# A three-helix minibinder against a bacterial DUF3291 protein

A tryptophan stood at the start of a target helix, its broad indole ring flanked by side chains from two helices of the binder. From there the site ran along a largely nonpolar helical face to a positively charged rim, beside a strand bearing an asparagine. The target was a bacterial DUF3291 domain-containing protein, and the binder had 86 residues.

Target sequence: MPVVSVTRLRLRSAWFLPAFLFHAIRSQLQSKRAAGNISTQVLNDANLAFWTLTVWRDKDAMRAYMISGAHKTAMPKLMAWCDEAAMADWTQDHPAPPSWADAHKRLIAEGRRSKVRQPSRRQLDFVIPPPRA

Starting binder: DDEEYFDHFEEEVFEEARELLKENDEDPREAAFIIRLVKKIFFFLFYLRSNGGGGGDEDALDRAIRRFVDAIFSEVEEFDRDSRDD

Co-folded model of the target and the binder:
């Protein structure tokens, strides 16, 4: 059963862009090349927010990617750089990626917040603005 | 303080990038490409710092950053496509 993962991260300052993008670019390339990856899409949103939408052949493929490589190395740093971080994953019976609007709806309905060090009010209240594509 | 943080970030980012690419990335073309992109991002932020002190239009600044980052992501897609054509 294919698995979809959506993540939204917001940087609390533009000064973190070089470090963030170094890891984000490595993660994007590694995810596209990872065993079981069906698709990887990123969205450059307003207000220093970045969305990642990945589709995997199964949950094991997604987990293997999440716990390795650039993704694993970046996670502790992301908690310091971001003031908003939320993610969701779910199974579906087809491999096609959802729209950004549908991924946002899932994130609101089923998502979970990562523990960022300096959360924004939106993070504390679990308020996630819609993506602006 | 942000300026001091940024200066430490520059040294830390390049050193960390070198170490990670040495250990986890065996493609020297990709390593060089990523480092070049990080340098572009650094110079862009330096430009904004040097020229942004009187502006204060947050929407205009956000649009400038988005356009720049969009260009960065476009370069990544082009690199990825070209690398797969080898």
């Amino acid at each position: 059963m294919p698995v979809v993962s959506v993540t939204r991260l917001r940087l609390r300052s533009a000064w973190f862009l070089p470090a963030f993008l170094f890891h984000a670019i490595r993660s994007q390339l590694q995810s596209k090349r990872a065993a079981g990856n069906i698709s990887t899409q990123v969205l450059n949103d307003a207000n220093l927010a970045f969305w990642t939408l990945t589709v995997w052949r199964d949950k094991d493929a997604m987990r293997a990617y999440m716990i390795s490589g650039a993704h694993k190395t970046a996670m502790p740093k992301l908690m310091a750089w971001c003031d908003e971080a939320a993610m969701a994953d779910w199974t579906q019976d087809h491999p096609a990626p959802p729209s950004w609007a549908d991924a946002h709806k899932r994130l609101i309905a089923e998502g979970r917040r990562s523990k960022v060090r300096q959360p924004s009010r939106r993070q504390l209240d679990f308020v996630i603005p819609p993506p602006r594509a | 303080d942000d300026e001091e943080y940024f200066d430490h970030f520059e040294e830390e980012v390049f050193e960390e990038a070198r170490e990670l690419l040495k250990e986890n990335d065996e493609d020297p073309r990709e390593a060089a490409f990523i480092i070049r992109l990080v340098k572009k991002i650094f110079f862009f932020l330096f430009y904004l710092r040097s020229n942004g002190g009187g502006g204060g239009d947050e929407d205009a600044l956000d649009r400038a950053i988005r356009r720049f980052v969009d260009a960065i992501f476009s370069e990544v897609e082009e690199f990825d496509r070209d690398s797969r054509d080898d």

All structures and binding changes described here were computed, and none was measured at the bench. Each mutant carried two swaps in the binder and was compared with the running best, initially the starting design.

## The charged rim and the strand face

The first mutant combined E77R and D80E. Binder Glu77 had hydrogen-bonded to target Gln28 and paired with Lys32, while binder Asp80 lay against target Leu29 and paired with Lys32 and Arg33. The variant was annotated as affinity-lowering in the prediction. The new arginine found no stable partner, and Glu80 kept the salt bridge to target Lys32 but not to Arg33. Replacing an acid with a base probably suited this positive rim poorly.

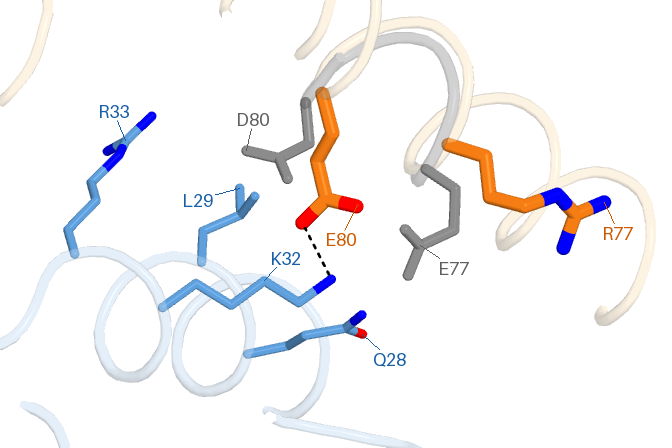
D80E and E77R beside target Gln28, Leu29, Lys32 and Arg33, with old side chains gray, new ones orange and target residues blue. Dashes in these pictures mark polar contacts in a single prediction; the text counts only contacts that most of the models share.

V13T and F73M came next. Binder Val13 had rested on target Ala19, and binder Phe73 on target Leu21, Val42, Asn44 and Phe50. The predicted outcome was no real change in binding. Both replacements only grazed the target, but the binder's first helix gained contacts with target Arg12, Trp15 and Pro18, which may have compensated.

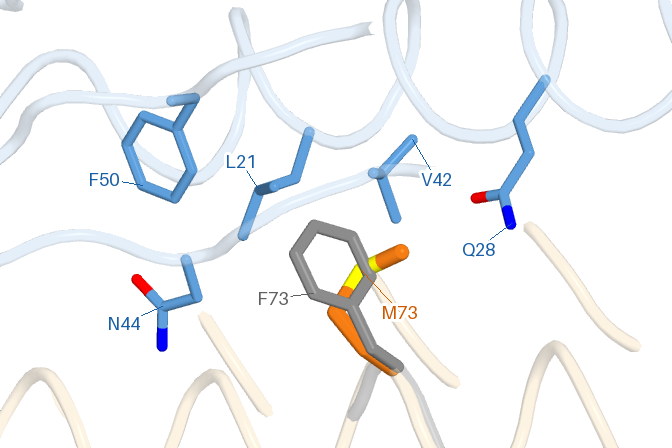
F73M with target Leu21, Gln28, Val42, Asn44 and Phe50.

F9L removed a binder ring from target Phe16 and Ala19, while F73L removed the one on the strand face. The pair was evaluated for binding, and the computed call was unfavorable. Binder Leu9 shifted to target Trp15, and Leu73 held only target Val42. Reduced nonpolar coverage was a plausible cause, though neither swap was isolated.

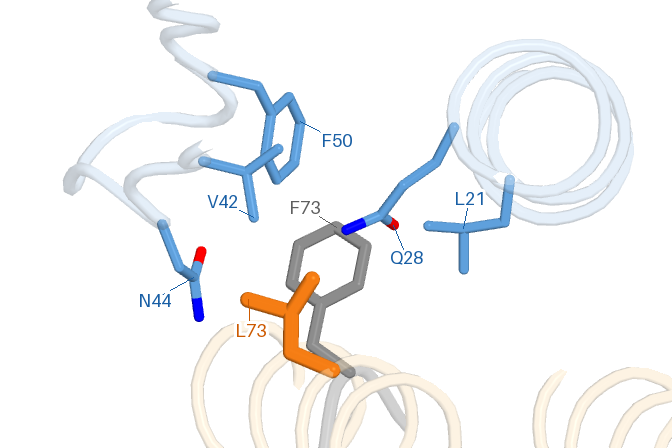
F73L with target Leu21, Gln28, Val42, Asn44 and Phe50.

Another mutant joined L21I, at a binder leucine that brushed target Arg26, with F73Y, which added a hydroxyl to the strand-facing ring. Together they weakened predicted binding. Binder Ile21 made no lasting contact, and Tyr73 kept target Val42 and Asn44 but lost Leu21 and Phe50. The hydroxyl may have fitted this nonpolar patch badly, or the fault may have lain with L21I.

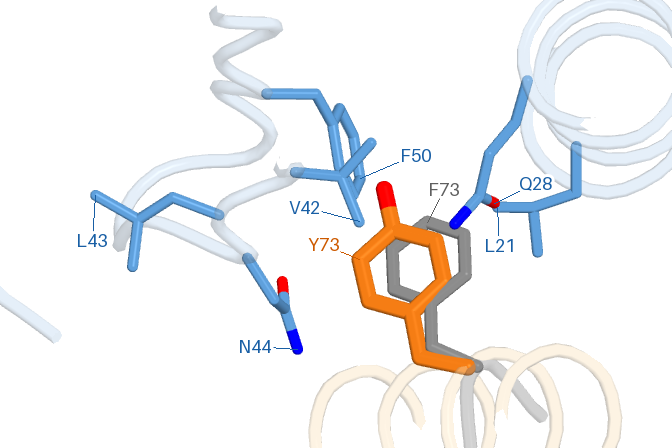
F73Y with target Leu21, Gln28, Val42, Leu43, Asn44 and Phe50.

K39E changed a binder lysine with no steady partner. It came with R66H, at an arginine that hydrogen-bonded to target Asn44 and the Arg132 backbone and lay along Asp45 and Ala46. This variant was predicted to preserve affinity. Binder Glu39 also stayed clear of the target, while His66 retained the bonds to target Asn44, suggesting that arginine's longer reach was dispensable.

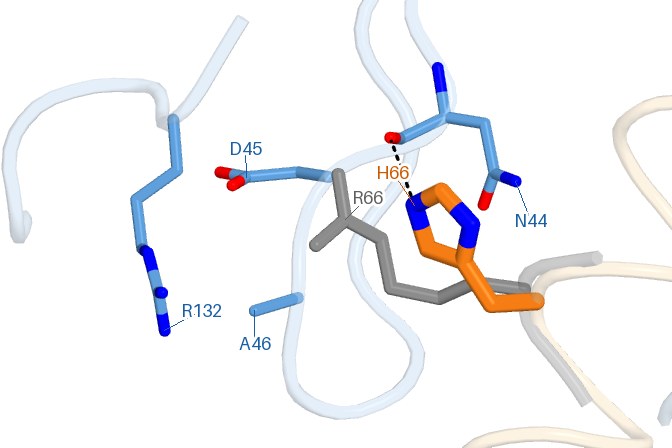
R66H with target Asn44, Asp45, Ala46 and Arg132.

## The tryptophan helix and the neighboring strand

I41Y enlarged a binder residue seated on target Leu17, Pro18 and Leu21, and R49L replaced an arginine lying on target Trp15. The modelled outcome was a loss of binding. Binder Leu49 covered target Ala14 and Trp15, but Tyr41 had no steady contact. The ring was probably too bulky for the isoleucine's seat.

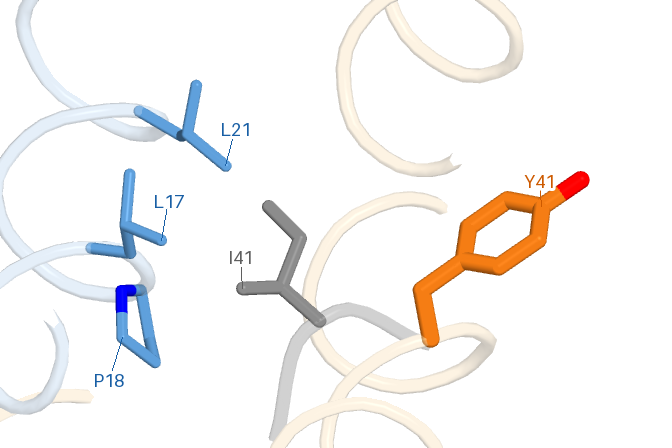
I41Y with target Leu17, Pro18 and Leu21.

V38R altered a binder valine touching target Phe22, and F73P again replaced the ring on the strand face. The computed call was strongly unfavorable. The complex could not be modelled reliably, so no new contacts could be read. A charge in a nonpolar spot and a proline within a helix were both plausible causes.

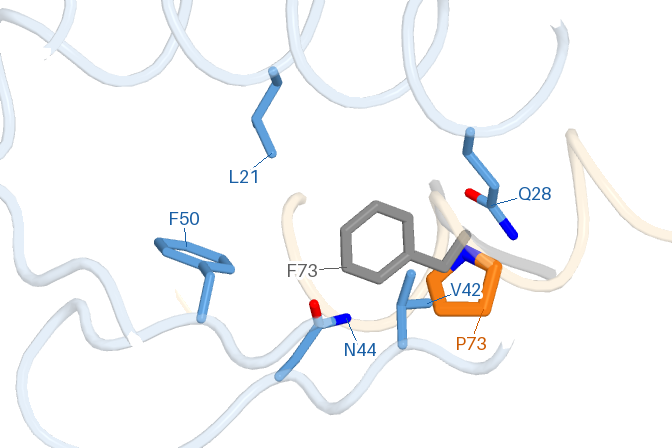
F73P with target Leu21, Gln28, Val42, Asn44 and Phe50.

R49F, at the binder arginine on target Trp15, was paired with F73L, at the ring over target Val42 and Phe50. These swaps left predicted binding about as it was. Binder Phe49 lay on target Ala14 and Trp15, while Leu73 only skimmed the surface. Added packing at one site may have offset its loss at the other.

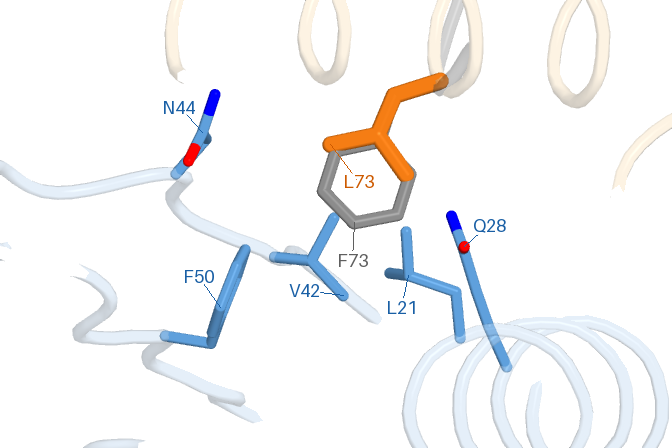
F73L with target Leu21, Gln28, Val42, Asn44 and Phe50.

E16D shortened a binder acid that bonded to target His23 and Lys77, and R66M replaced the arginine along target Asn44, Asp45 and Ala46. The variant was annotated as affinity-preserving in the model. Binder Asp16 kept the salt bridge to target Lys77, and Met66 kept its backbone hydrogen bond to target Asn44. A main-chain bond needs no particular side chain, which may explain the tolerance.

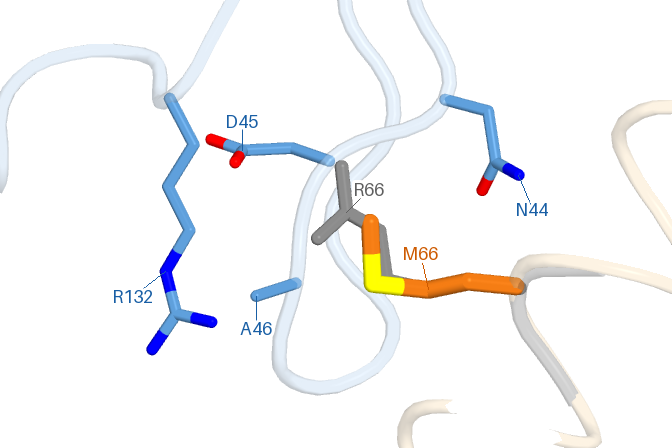
R66M with target Asn44, Asp45, Ala46 and Arg132.

## Around target Phe22 and along the flanks

F6H changed a binder ring on target Trp15, and L20R a leucine on target Phe22 and Thr73. The expected outcome was essentially unchanged binding. Binder His6 still met the indole. Arg20 stayed on target Phe22, presumably through its aliphatic stem, although its charge came close to target Arg26.

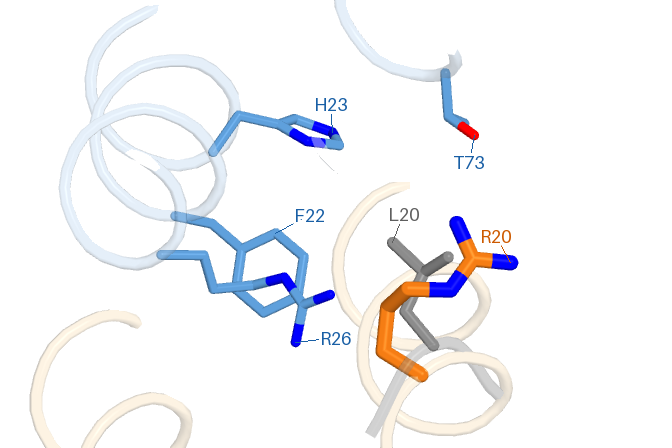
L20R with target Phe22, His23, Arg26 and Thr73.

L37P replaced a binder leucine just reaching target Ile25, and V76I enlarged a valine on target Ile25 and Leu29. On evaluation, the predicted call was unfavorable. Binder Ile76 kept the same partners, whereas Pro37 had none. Proline cannot donate a backbone hydrogen bond, so strain in the second helix was the likelier cause.

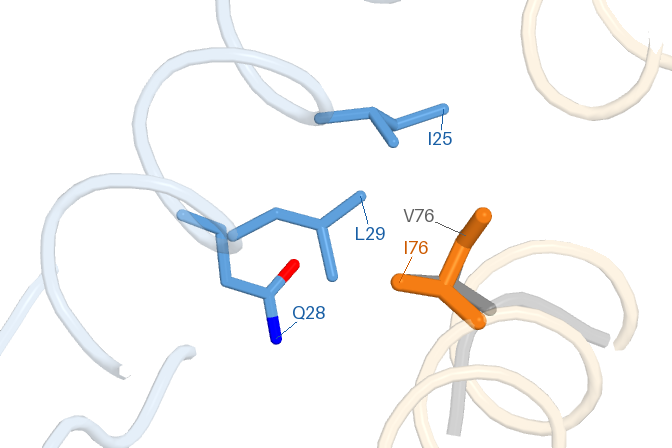
V76I with target Ile25, Gln28 and Leu29.

F9H, at the binder ring on target Phe16 and Ala19, was combined with R66H, at the arginine beside target Asn44. The pair strengthened predicted binding and became the running best. Binder His9 had no stable contact, and His66 held target Asn44. Meanwhile binder Asp2 gained a salt bridge to target Arg12 and contact with Phe16, and binder Glu3 reached target Trp15. Since R66H had appeared in a neutral mutant, F9H may have helped the first helix resettle, though it was never tested alone.

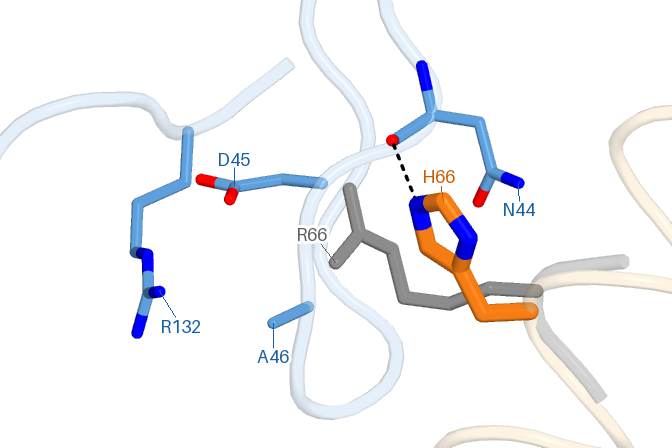
R66H with target Asn44, Asp45, Ala46 and Arg132.

On this new background, N24W enlarged a binder residue that grazed target Arg26, and V38S made the valine on target Phe22 polar. The variant was predicted to lower affinity. Binder Trp24 spread across target Ile25, Arg26 and Leu29, and Ser38 still touched target Phe22, but binder Asp2 lost its contacts. Serine was probably a poorer partner for the ring, or the tryptophan shifted the pose.

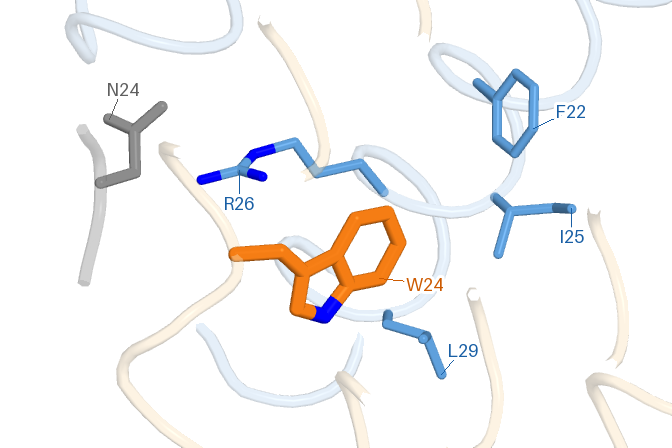
N24W with target Phe22, Ile25, Arg26 and Leu29, the old binder laid onto the new pose.

D62L removed a binder acid hydrogen-bonded to the backbone of target Asn47, and S83G a serine at the fringe of target Arg33. The computed outcome was no appreciable change in binding. Binder Leu62 settled on target Leu48, and Gly83 had no partner. Nonpolar packing apparently stood in for the hydrogen bond.

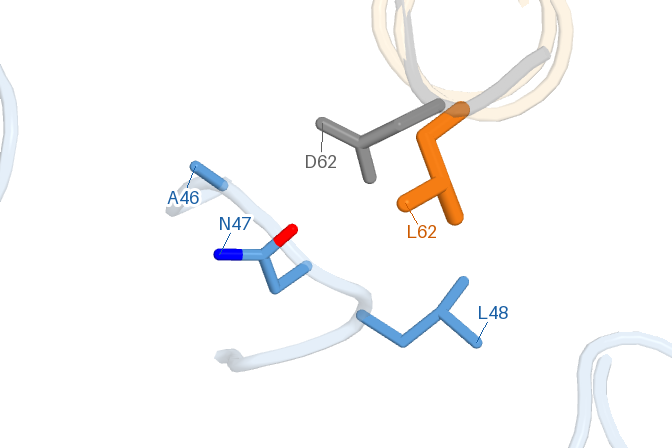
D62L with target Ala46, Asn47 and Leu48.

## The binder's loop and the target's helical face

E26V removed a binder loop glutamate paired with target Arg26, and I41T shrank the residue on target Leu17, Pro18 and Leu21. The predicted call was favorable, and this mutant became the running best. Binder Val26 made no steady contact, Thr41 kept the isoleucine's partners, and binder Leu37 now rested on target Ile25. The smaller branched side chain may have allowed closer seating, but the contacts did not clearly explain the gain.

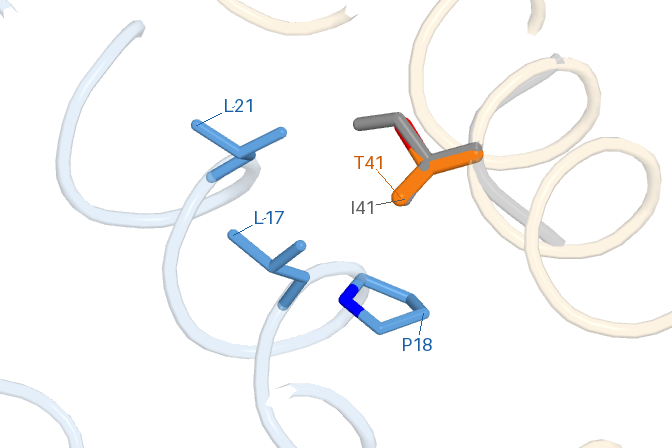
I41T with target Leu17, Pro18 and Leu21.

L20I changed the binder leucine on target Phe22 and Thr73, and D25G a loop residue with no steady partner. The swaps left modelled binding much the same. Binder Ile20 kept target Phe22 and traded Thr73 for Arg26, while Gly25 remained unengaged. As with L20R, staying on the phenyl ring seemed sufficient.

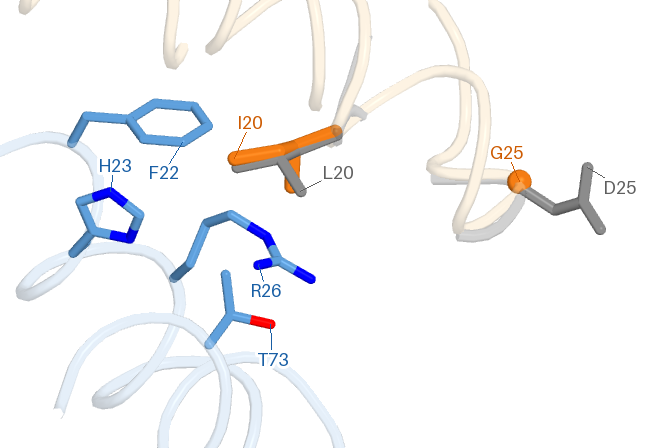
L20I and D25G with target Phe22, His23, Arg26 and Thr73.

E30L replaced a binder acid that touched target Leu29 and paired with Arg33, while T41Y enlarged the threonine on target Leu17, Pro18 and Leu21. The variant was annotated as sharply affinity-lowering in the prediction. Binder Leu30 kept only target Leu29, Tyr41 lost target Leu21, and binder Asp2 came away. Crowding at position 41 again seemed likely, perhaps compounded by the lost salt bridge, although binder Asp80 picked up target Arg33.

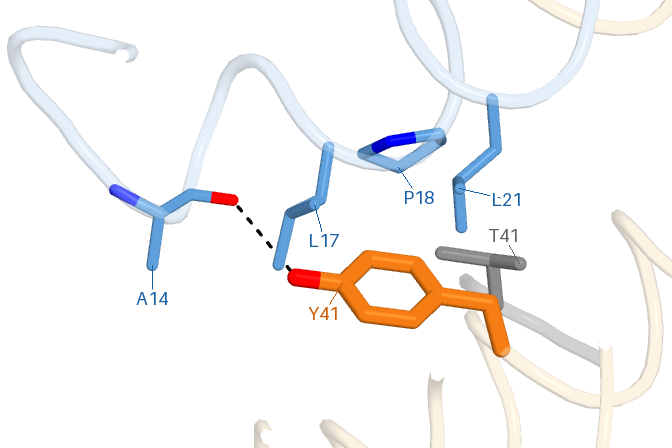
T41Y with target Ala14, Leu17, Pro18 and Leu21.

L21I was tried with S83E. Binder Leu21 by now rested on target Phe22, and binder Ser83 had no steady contact. The predicted outcome was a loss of binding. Neither new residue engaged the target, and binder Arg84 drew near the like charge of target Lys32. Both mutants containing L21I had fared worse, hinting that isoleucine's early branch fitted poorly there.

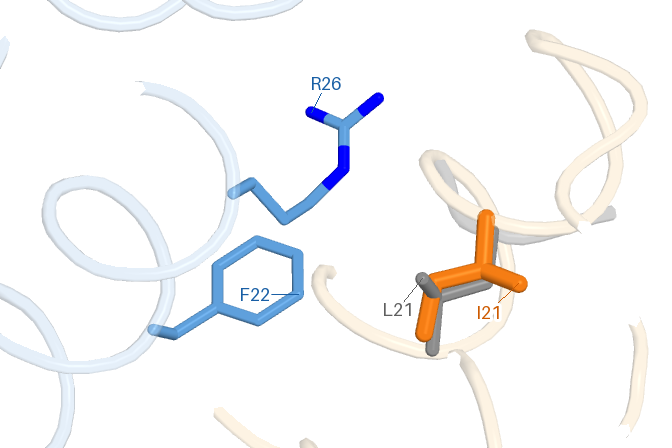
L21I with target Phe22 and Arg26.

E3D shortened the binder acid on target Trp15, and H66T replaced the histidine bonded to target Asn44. The computed call was neutral. Binder Asp3 lost the indole and Asp2 its contacts, while Thr66 kept the backbone bond to target Asn44 and touched Ala46. The contacts at the binder's tip were apparently not essential.

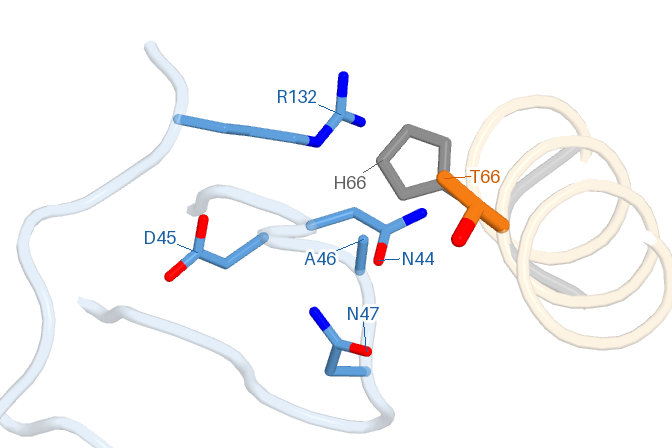
H66T with target Asn44, Asp45, Ala46, Asn47 and Arg132.

## The whole interface

The best design carried F9H, R66H, E26V and I41T. It had a confidently modelled interface and was predicted to bind far better than the starting design.

Final binder: DDEEYFDHHEEEVFEEARELLKENDVDPREAAFIIRLVKKTFFFLFYLRSNGGGGGDEDALDRAIHRFVDAIFSEVEEFDRDSRDD

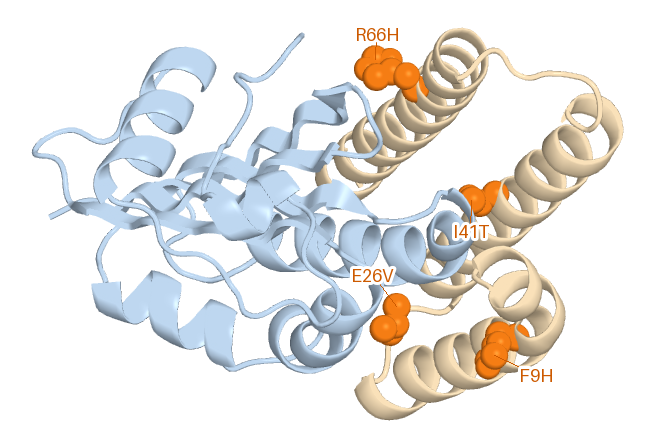
The final complex, with the target pale blue, the binder pale orange and side chains that differ from the start shown as orange spheres.

Because the swaps came in pairs, preferences at single positions remained inferences. The predictions favored mostly nonpolar cover for the target's helical face, with binder Phe6 and Leu45 on target Trp15 and binder Leu20, Leu21, Ile34 and Val38 around target Phe22. Binder position 41, over target Leu17, Pro18 and Leu21, suited a compact branched residue such as threonine, and position 9 accepted histidine.

On the strand face, no replacement for binder Phe73 improved predicted binding, though methionine and leucine were tolerated in some pairings. Binder position 66 accepted varied side chains, all keeping the backbone bond to target Asn44. At the positive rim, the predictions favored acids at binder positions 30, 77 and 80, facing target Lys32 and Arg33. They argued against reversing that charge, and against tyrosine at binder position 41, isoleucine at 21, serine or arginine at 38, and proline within the helices.